# Reading the interface between a minibinder and an RNA methyltransferase

The target is ribosomal RNA small subunit methyltransferase D, from the Terrabacteria group: MTRIVAGVAGGRRLRVPPAGTRPTSDRVREALFSMLCARMDFDGIRVLDLYAGSGALGLEALSRGASHALLVESDRKAAAVVRGNIADLGLPGAELRPGTVSSVLSTPPAEPYDLVLSDPPYALDAIQITADLTALTTNNWLYPDALVVVERATRSPETTWPPGFSPQRTRRYGETRIESADYEPR

The starting design is a 68-residue minibinder: MTEEERRQRRRQLLRQLIRRIQAFRIDSAALAAARRSGSSSARRLERYVVHDAERIQRLQEKLEELAQ

A model of the two together, with the target as the first chain:
């Protein structure tokens, strides 16, 4: 069962993509967003949800006060689920972007982002994760002081942060490892 | 909200506000330098300065609300 934990849509259920996807647990999402809310105010921020799946992370951020969430999803069935969840919740500022993360990040956005949430498939090569992070910096996806969060399996290789990122303490929640870094181009 | 929770929230908002004011000062100085040199970075820095100012305003509003 996947649902929005808190905010204006707290308690609302989310549709999940067909079998073959592994949703982040409600408890891990609660712990993640508790950590995030202690570090930043969500009102008015712009959120980028890479590898959106059901959209749970980006939609949670909107429920908690973000003004915009771009939800990137390449799988057509998962993208349809995201579209349905957006319609069901009615949260302003949700935008589905069909396409691969690499394709989307190759073109600069109209406006940079304050928070990036990346929950790639556990099988995704660590090299691609680093390439995504590099594209964020080279194609101007990030405001200075943006926070970038990468969710991995605890046993996955550690993230290699490109220049410009200041990594924070890694957090573990059972089988899930949360890595984060501030973007400090100054 | 308990009084302890209110005090913790206030400290959190103040810390964020101080960081954003520092960012605003840095970005504003960089913008001024970019304008003097004719650098192509001036448009990007203008966006950063506006963004910093907007976040400062939101944080100030939240601090005022918390004080009521």
């Amino acid at each position: 069962m996947t649902r929005i934990v808190a905010g204006v849509a707290g308690g609302r259920r989310l549709r999940v993509p067909p079998a073959g996807t592994r949703p982040t647990s409600d408890r891990v999402r609660e712990a993640l967003f508790s950590m995030l809310c202690a570090r930043m105010d969500f009102d008015g921020i712009r959120v980028l949800d890479l590898y959106a799946g059901s959209g749970a992370l980006g939609l949670e951020a909107l429920s908690r006060g973000a003004s915009h969430a771009l939800l990137v999803e390449s799988d057509r069935k998962a993208a349809a689920v995201v579209r349905g969840n957006i319609a069901d919740l009615g949260l302003p500022g949700a935008e589905l972007r069909p396409g691969t993360v690499s394709s989307v990040l190759s073109t600069p956005p109209a406006e940079p982002y304050d928070l990036v949430l990346s929950d790639p498939p556990y099988a995704l090569d660590a090299i691609q994760i680093t390439a995504d992070l590099t594209a964020l910096t080279t194609n101007n996806w990030l405001y200075p002081d943006a926070l970038v969060v990468v969710e991995r399996a605890t046993r996955s290789p550690e993230t290699t942060w490109p220049p410009g990122f200041s990594p924070q303490r890694t957090r573990r929640y059972g089988e899930t490892r949360i890595e984060s870094a501030d973007y400090e181009p100054r | 909200m308990t009084e302890e929770e209110r005090r913790q929230r206030r400290r959190q908002l103040l810390r964020q506000l101080i960081r954003r004011i520092q960012a605003f000062r840095i970005d504003s100085a960089a913008l001024a330098a970019a304008r003097r040199s004719g650098s192509s970075s001036a448009r990007r820095l203008e966006r950063y300065v506006v963004h910093d100012a907007e976040r400062i305003q939101r944080l100030q509003e939240k601090l005022e609300e918390l004080a009521q």

The site on the target runs from a helix end at Ala38 into a loop bearing Met40, Asp41, Asp43 and Gly44. It also includes Pro112, Asp114, Tyr143, Pro144, Asp145 and Arg186, so acidic groups lie among nonpolar patches. The binder addresses this surface with two helices.

All structures here are computed, and the effect of each substitution is deduced from a model's assessment of the interface, with nothing measured. Each variant is compared with the baseline, the best design up to that point.

## The far end of helix 2

What happens when Glu61Ala removes a negative charge from the binder's second helix? The substitution is predicted to improve binding. Neither side chain keeps a steady hold on the target, but binder Arg58 now rests against target Asp43. Perhaps losing the glutamate frees this nearby arginine, though that is an inference. Ala61 joins the baseline.

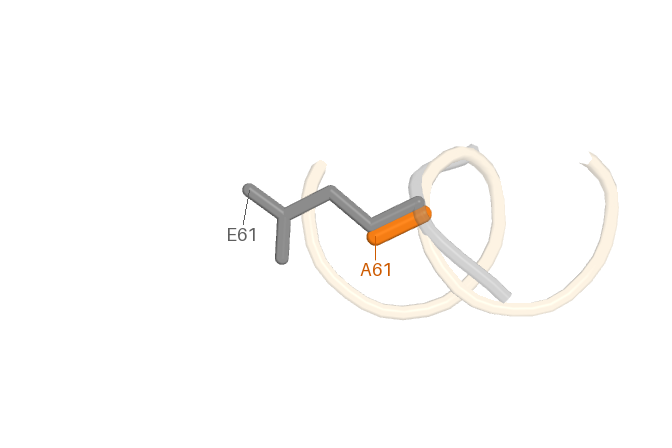
Glu61Ala, with the old side chain gray and the new one orange; target residues, blue in the close-ups, are too distant to appear here. Each close-up shows one of several predicted models, with close polar atoms joined by dashes; the discussion ignores those that don't recur across predictions.

How does the binder respond to Arg58His, one turn back? Predicted binding is far weaker. Histidine keeps the contact with target Asp43 and adds a hydrogen bond to Asp41, but the binder shifts. Its Arg20 loses a salt bridge to target Asp145, and its Arg47 leaves target Pro112 and Tyr143. The local gain apparently cannot repay those distant losses, and Arg58 stays.

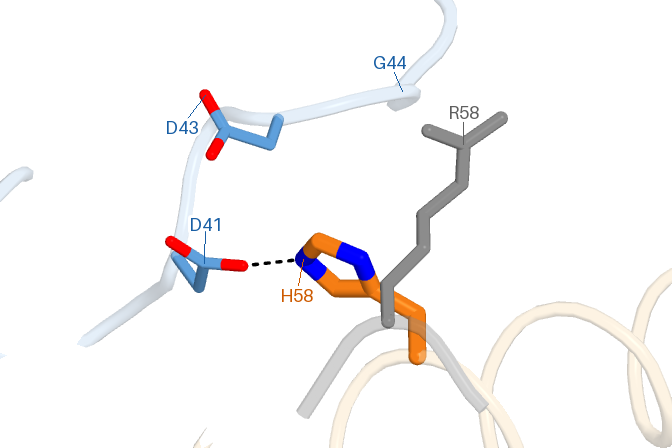
Arg58His beside target Asp41, Asp43 and Gly44.

## Helix 1 and the target's helix end

What does Gln16Ile do in the binder's first helix? It is predicted to impair binding severely. The glutamine lies against target Met40 and hydrogen-bonds to the backbone of Asp41. Isoleucine's side chain cannot make that bond, and its branch near the backbone may fit poorly. The variant has no reliable placement on the target, so this explanation is tentative, and the baseline stands.

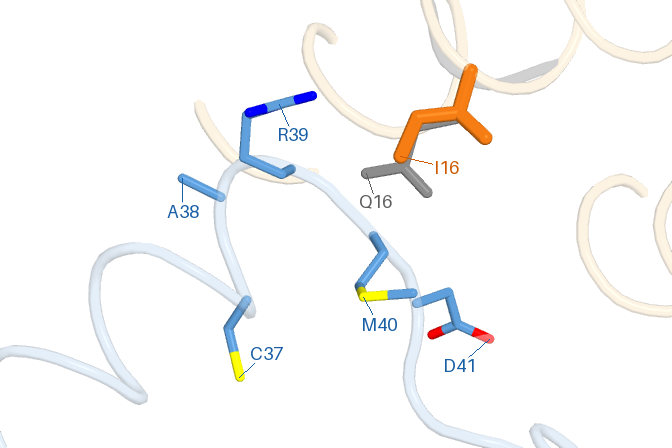
Gln16Ile laid onto the earlier design's pose, with target Cys37 through Asp41.

Suppose Arg9Met in helix 1 comes together with Arg43Pro in helix 2: which way does the binder go? The pair is favored by the calculation. Binder position 9 gives up its salt bridge to target Asp41, while position 43 has no lasting contact before or after. Binder Arg58 also loses its contact with target Asp43. These changes do not explain the gain, and neither substitution can be credited alone. Both are carried forward.

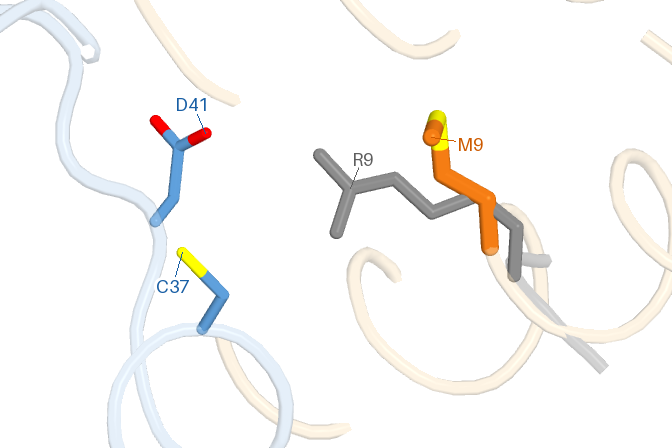
Arg9Met with target Cys37 and Asp41.

And if Leu14Glu places a charge in helix 1? This variant is predicted to weaken binding. Neither residue steadily engages the target, so the contacts offer no explanation. Leucine may support the binder's own fold in a way that glutamate cannot, and it is retained.

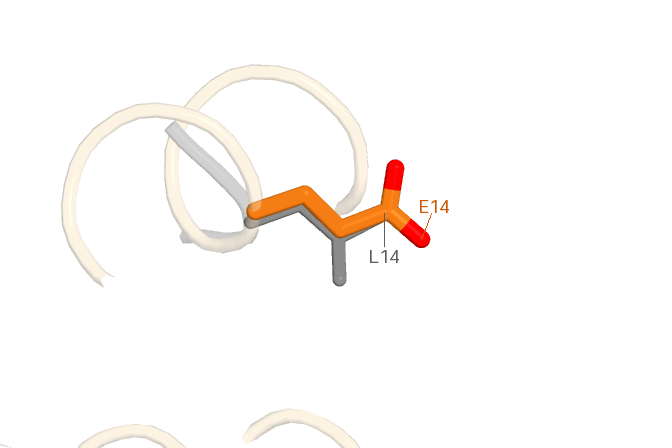
Leu14Glu, with no target residue near enough to draw.

What about an aromatic ring in helix 1, through Gln16Phe? The substitution is predicted to strengthen binding. The hydrogen bond to the target backbone disappears, and binder Gln12 leaves target Ala38, but the ring spreads across target Ala38, Arg39, Met40 and Asp41. Given the isoleucine result, hydrophobicity alone seems insufficient; the reach and flat face of phenylalanine probably let it repay the lost bond. Phe16 enters the baseline.

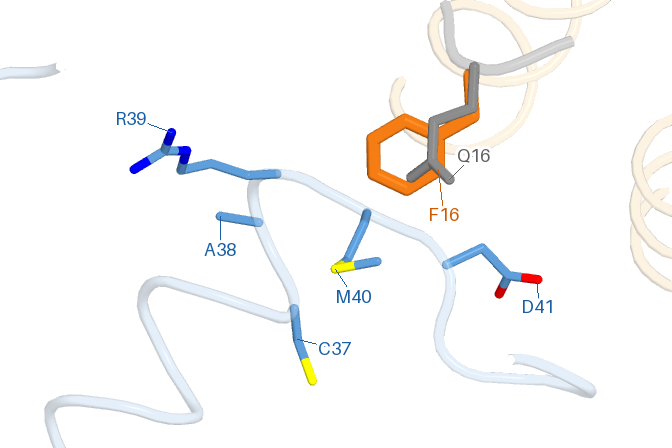
Gln16Phe with target Cys37, Ala38, Arg39, Met40 and Asp41.

## Around target Tyr143 and Asp145

How do Arg20Tyr and Ile26Leu fare together in helix 1? They are strongly disfavored by the calculation. In the baseline, binder Arg20 pairs with target Asp145, and binder Ile26 leans on target Arg186. The variant cannot be positioned with confidence, so its contacts are unknown. Removing the positive charge is a plausible cause, but this comparison cannot separate the substitutions. Neither is kept.

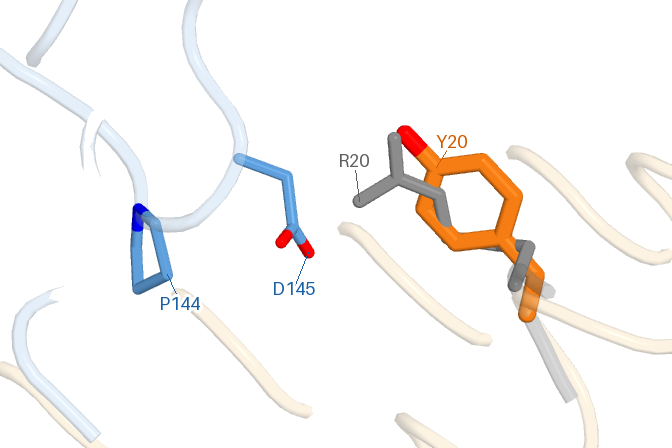
Arg20Tyr laid onto the earlier design's pose, near target Pro144 and Asp145.

What follows when His51Trp enlarges a ring in helix 2? Predicted binding is much weaker. Binder His51 hydrogen-bonds to target Asp114 while sitting against Tyr143, whereas the tryptophan variant yields no trustworthy arrangement of the complex. The larger ring may be unable to satisfy both partners in the available space. Histidine remains.

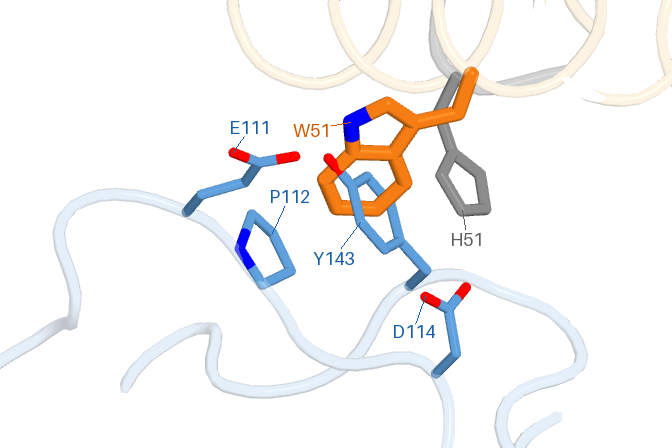
His51Trp laid onto the earlier design's pose, with target Glu111, Pro112, Asp114 and Tyr143.

## The arginines of helix 2

Where does Arg58Ile leave the binder? Predicted binding is essentially unchanged. In the current baseline, Arg58 touches target Asp43 and Gly44 and forms a salt bridge with Asp43; isoleucine keeps only a nonionic contact with Asp43. The charge therefore looks dispensable, and the earlier histidine result may owe more to the accompanying shift, although that baseline was different. Arg58 is kept.

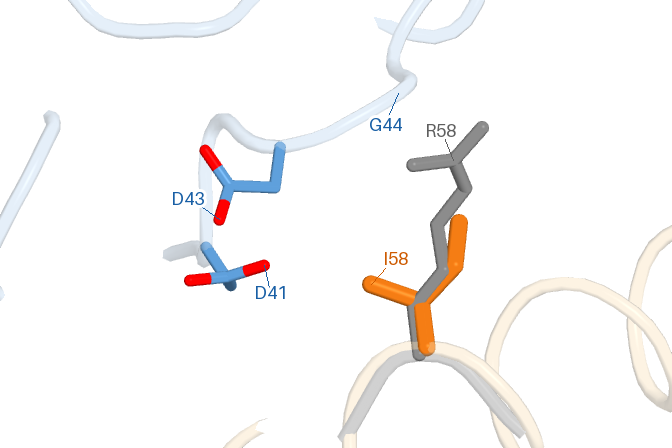
Arg58Ile beside target Asp41, Asp43 and Gly44.

What should we expect from Arg55Met, a turn away? It is predicted to weaken binding greatly. Binder Arg55, paired with target Asp114 in the starting design, by now forms a salt bridge with Asp41 and hydrogen bonds to the backbone of Asp41 and Asp43. Methionine's side chain offers neither charge nor hydrogen-bond donors, and it only grazes Asp43. The binder moves, separating its Arg20 from target Asp145 and its Ile26 and Asp27 from target Arg186. Arg55 appears to anchor the whole arrangement, and it stays.

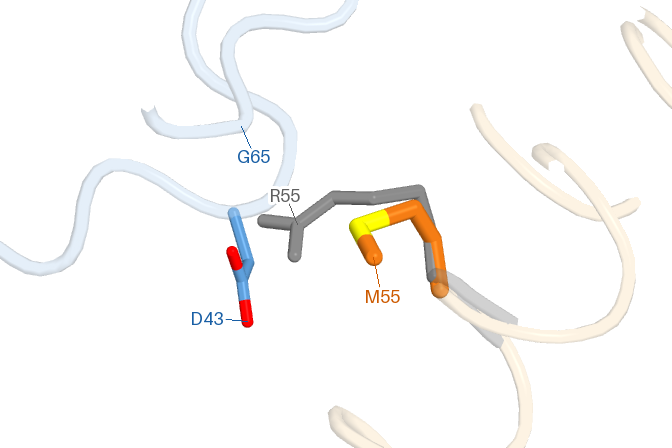
Arg55Met with the old binder laid onto the new pose, near target Asp43 and Gly65.

How does the same exchange play out as Arg47Met? The calculation is indifferent to it. Binder Arg47 lies against target Pro112, and methionine preserves that contact while also reaching Glu111. This arginine seems to contribute mainly through its hydrocarbon stem, which methionine can mimic. The baseline is unchanged.

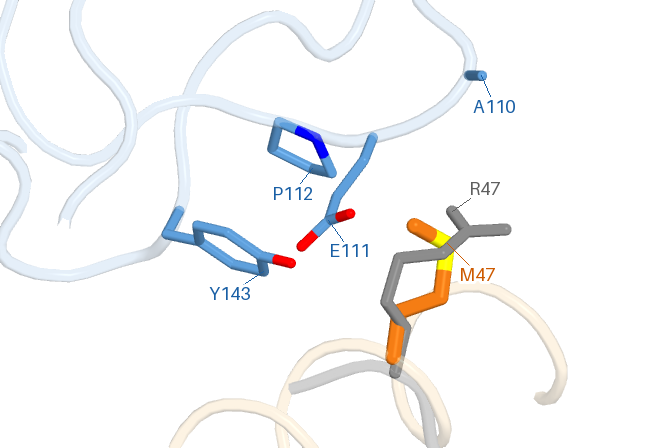
Arg47Met with target Ala110, Glu111, Pro112 and Tyr143.

## Along the two binder helices

What does extra bulk from Ala34Leu do in helix 1? Predicted binding stays about the same. Neither side chain makes a persistent contact with the target. Elsewhere, binder Arg20 settles against target Asp145 but also approaches the like charge of Arg186, effects that might offset each other. Leucine is not adopted.

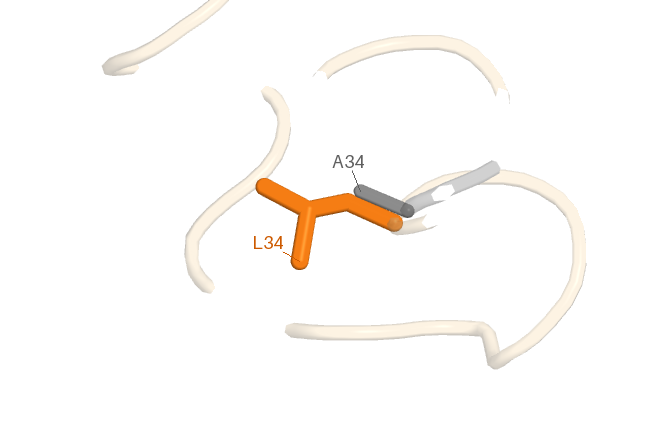
Ala34Leu, with no target residue close enough to show.

And trimming a side chain in helix 2, with Gln57Ala? This is predicted to leave binding much as it is. Binder position 57 has no stable partner on the target in either form, so there is apparently little to gain or lose. Gln57 remains.

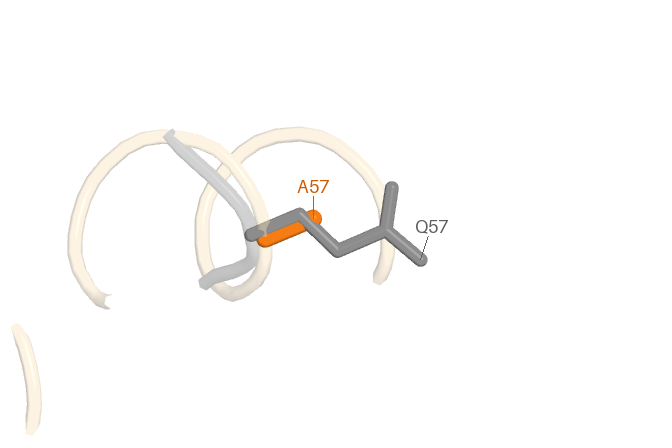
Gln57Ala, with no target residue within drawing range.

## The target-facing stretch of helix 1

How does the binder take Ile26Val, which removes a single carbon? The calculation shows no clear preference. Both side chains rest against target Arg186, suggesting that the shorter branched residue is enough for this contact. The baseline keeps isoleucine.

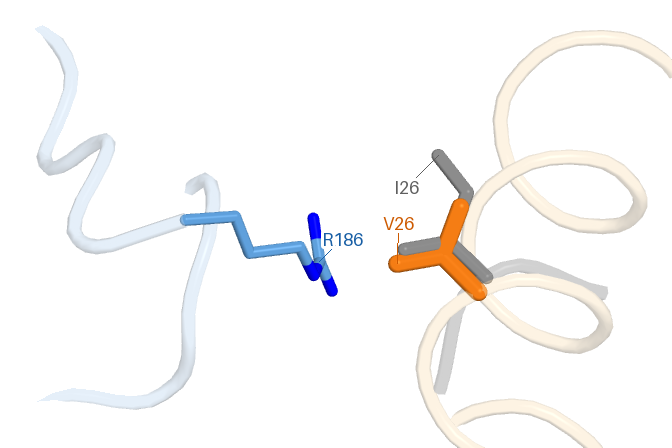
Ile26Val next to target Arg186.

What comes of trading a charge for a ring in Arg15Tyr? Predicted binding holds roughly level. Binder Arg15 only brushes target Ala38, and tyrosine finds no steady partner. Binder Gln12 gains a hydrogen bond to the backbone of target Ala38, while binder Arg20 loses its salt bridge to target Asp145. These changes may balance, and the variant is set aside.

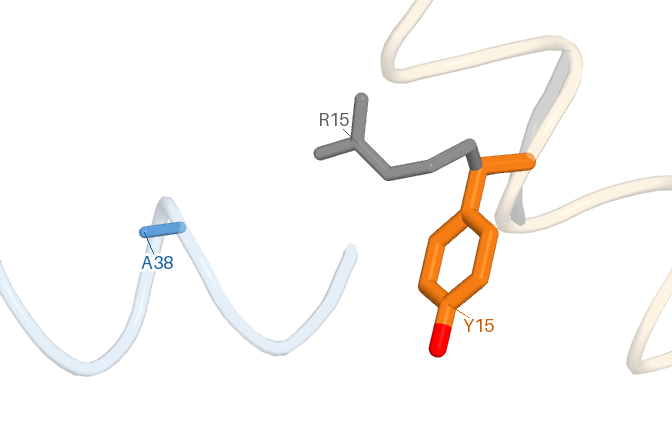
Arg15Tyr near target Ala38.

What does Arg20Tyr do on its own? It is predicted to impair binding sharply. The salt bridge to target Asp145 is gone, and in a shifted complex the tyrosine merely skims target Gly44 and Ser67. Binder Phe16 also loses touch with target Ala38. This substitution could thus account for the result of its earlier pairing with Ile26Leu. Since Arg15Tyr loses the same bridge at little predicted cost, tyrosine's shape and the displacement probably matter too. Arg20 is retained.

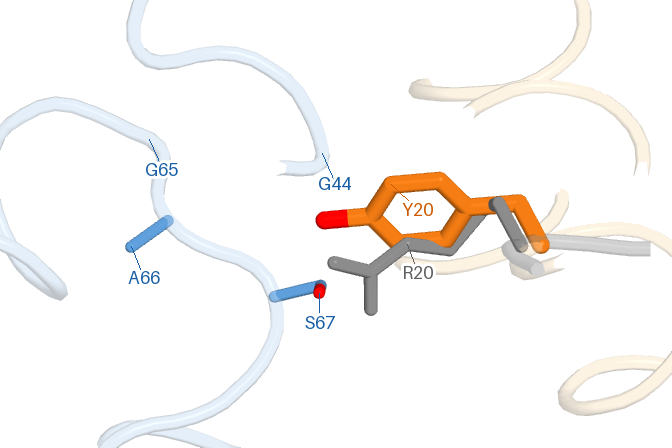
Arg20Tyr with the old binder laid onto the new pose, near target Gly44, Gly65, Ala66 and Ser67.

## The whole interface

The best design carries Arg9Met, Gln16Phe, Arg43Pro and Glu61Ala. Its predicted binding is far stronger than that of the starting design, and its interface is modelled with confidence.

Its sequence is: MTEEERRQMRRQLLRFLIRRIQAFRIDSAALAAARRSGSSSAPRLERYVVHDAERIQRLQAKLEELAQ

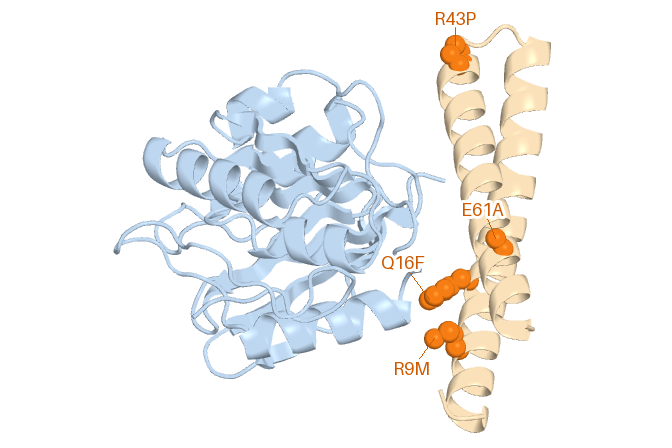
The final complex, with the target pale blue, the binder pale orange and the side chains that differ from the start as orange spheres.

What, then, does this target want from a binder? On helix 1, the predictions favor a flat aromatic side chain at position 16, covering target Ala38 through Asp41, and arginine at position 20, facing target Asp145. On helix 2, they favor a compact, hydrogen-bonding histidine at position 51, by target Asp114 and Tyr143, and arginine at position 55, gripping the acidic loop through both charge and backbone hydrogen bonds.

Other binder positions allow more freedom in the calculation: isoleucine or valine at 26, arginine or methionine at 47, and arginine or isoleucine at 58. The modelled interface also pairs binder Asp27 with target Arg186, binder Tyr48 with target Tyr143 and Pro144, and binder Leu59 and Lys62 with target Asp41, although no variant tests those positions.

The predictions argue against isoleucine at binder position 16, tyrosine at 20, tryptophan at 51, methionine at 55 and histidine at 58, each of which displaces the binder or leaves its placement uncertain. They also disfavor glutamate at 14, away from the contacts. Overall, they favor broad aromatic contact at the target's helix end while the polar anchors stay in place.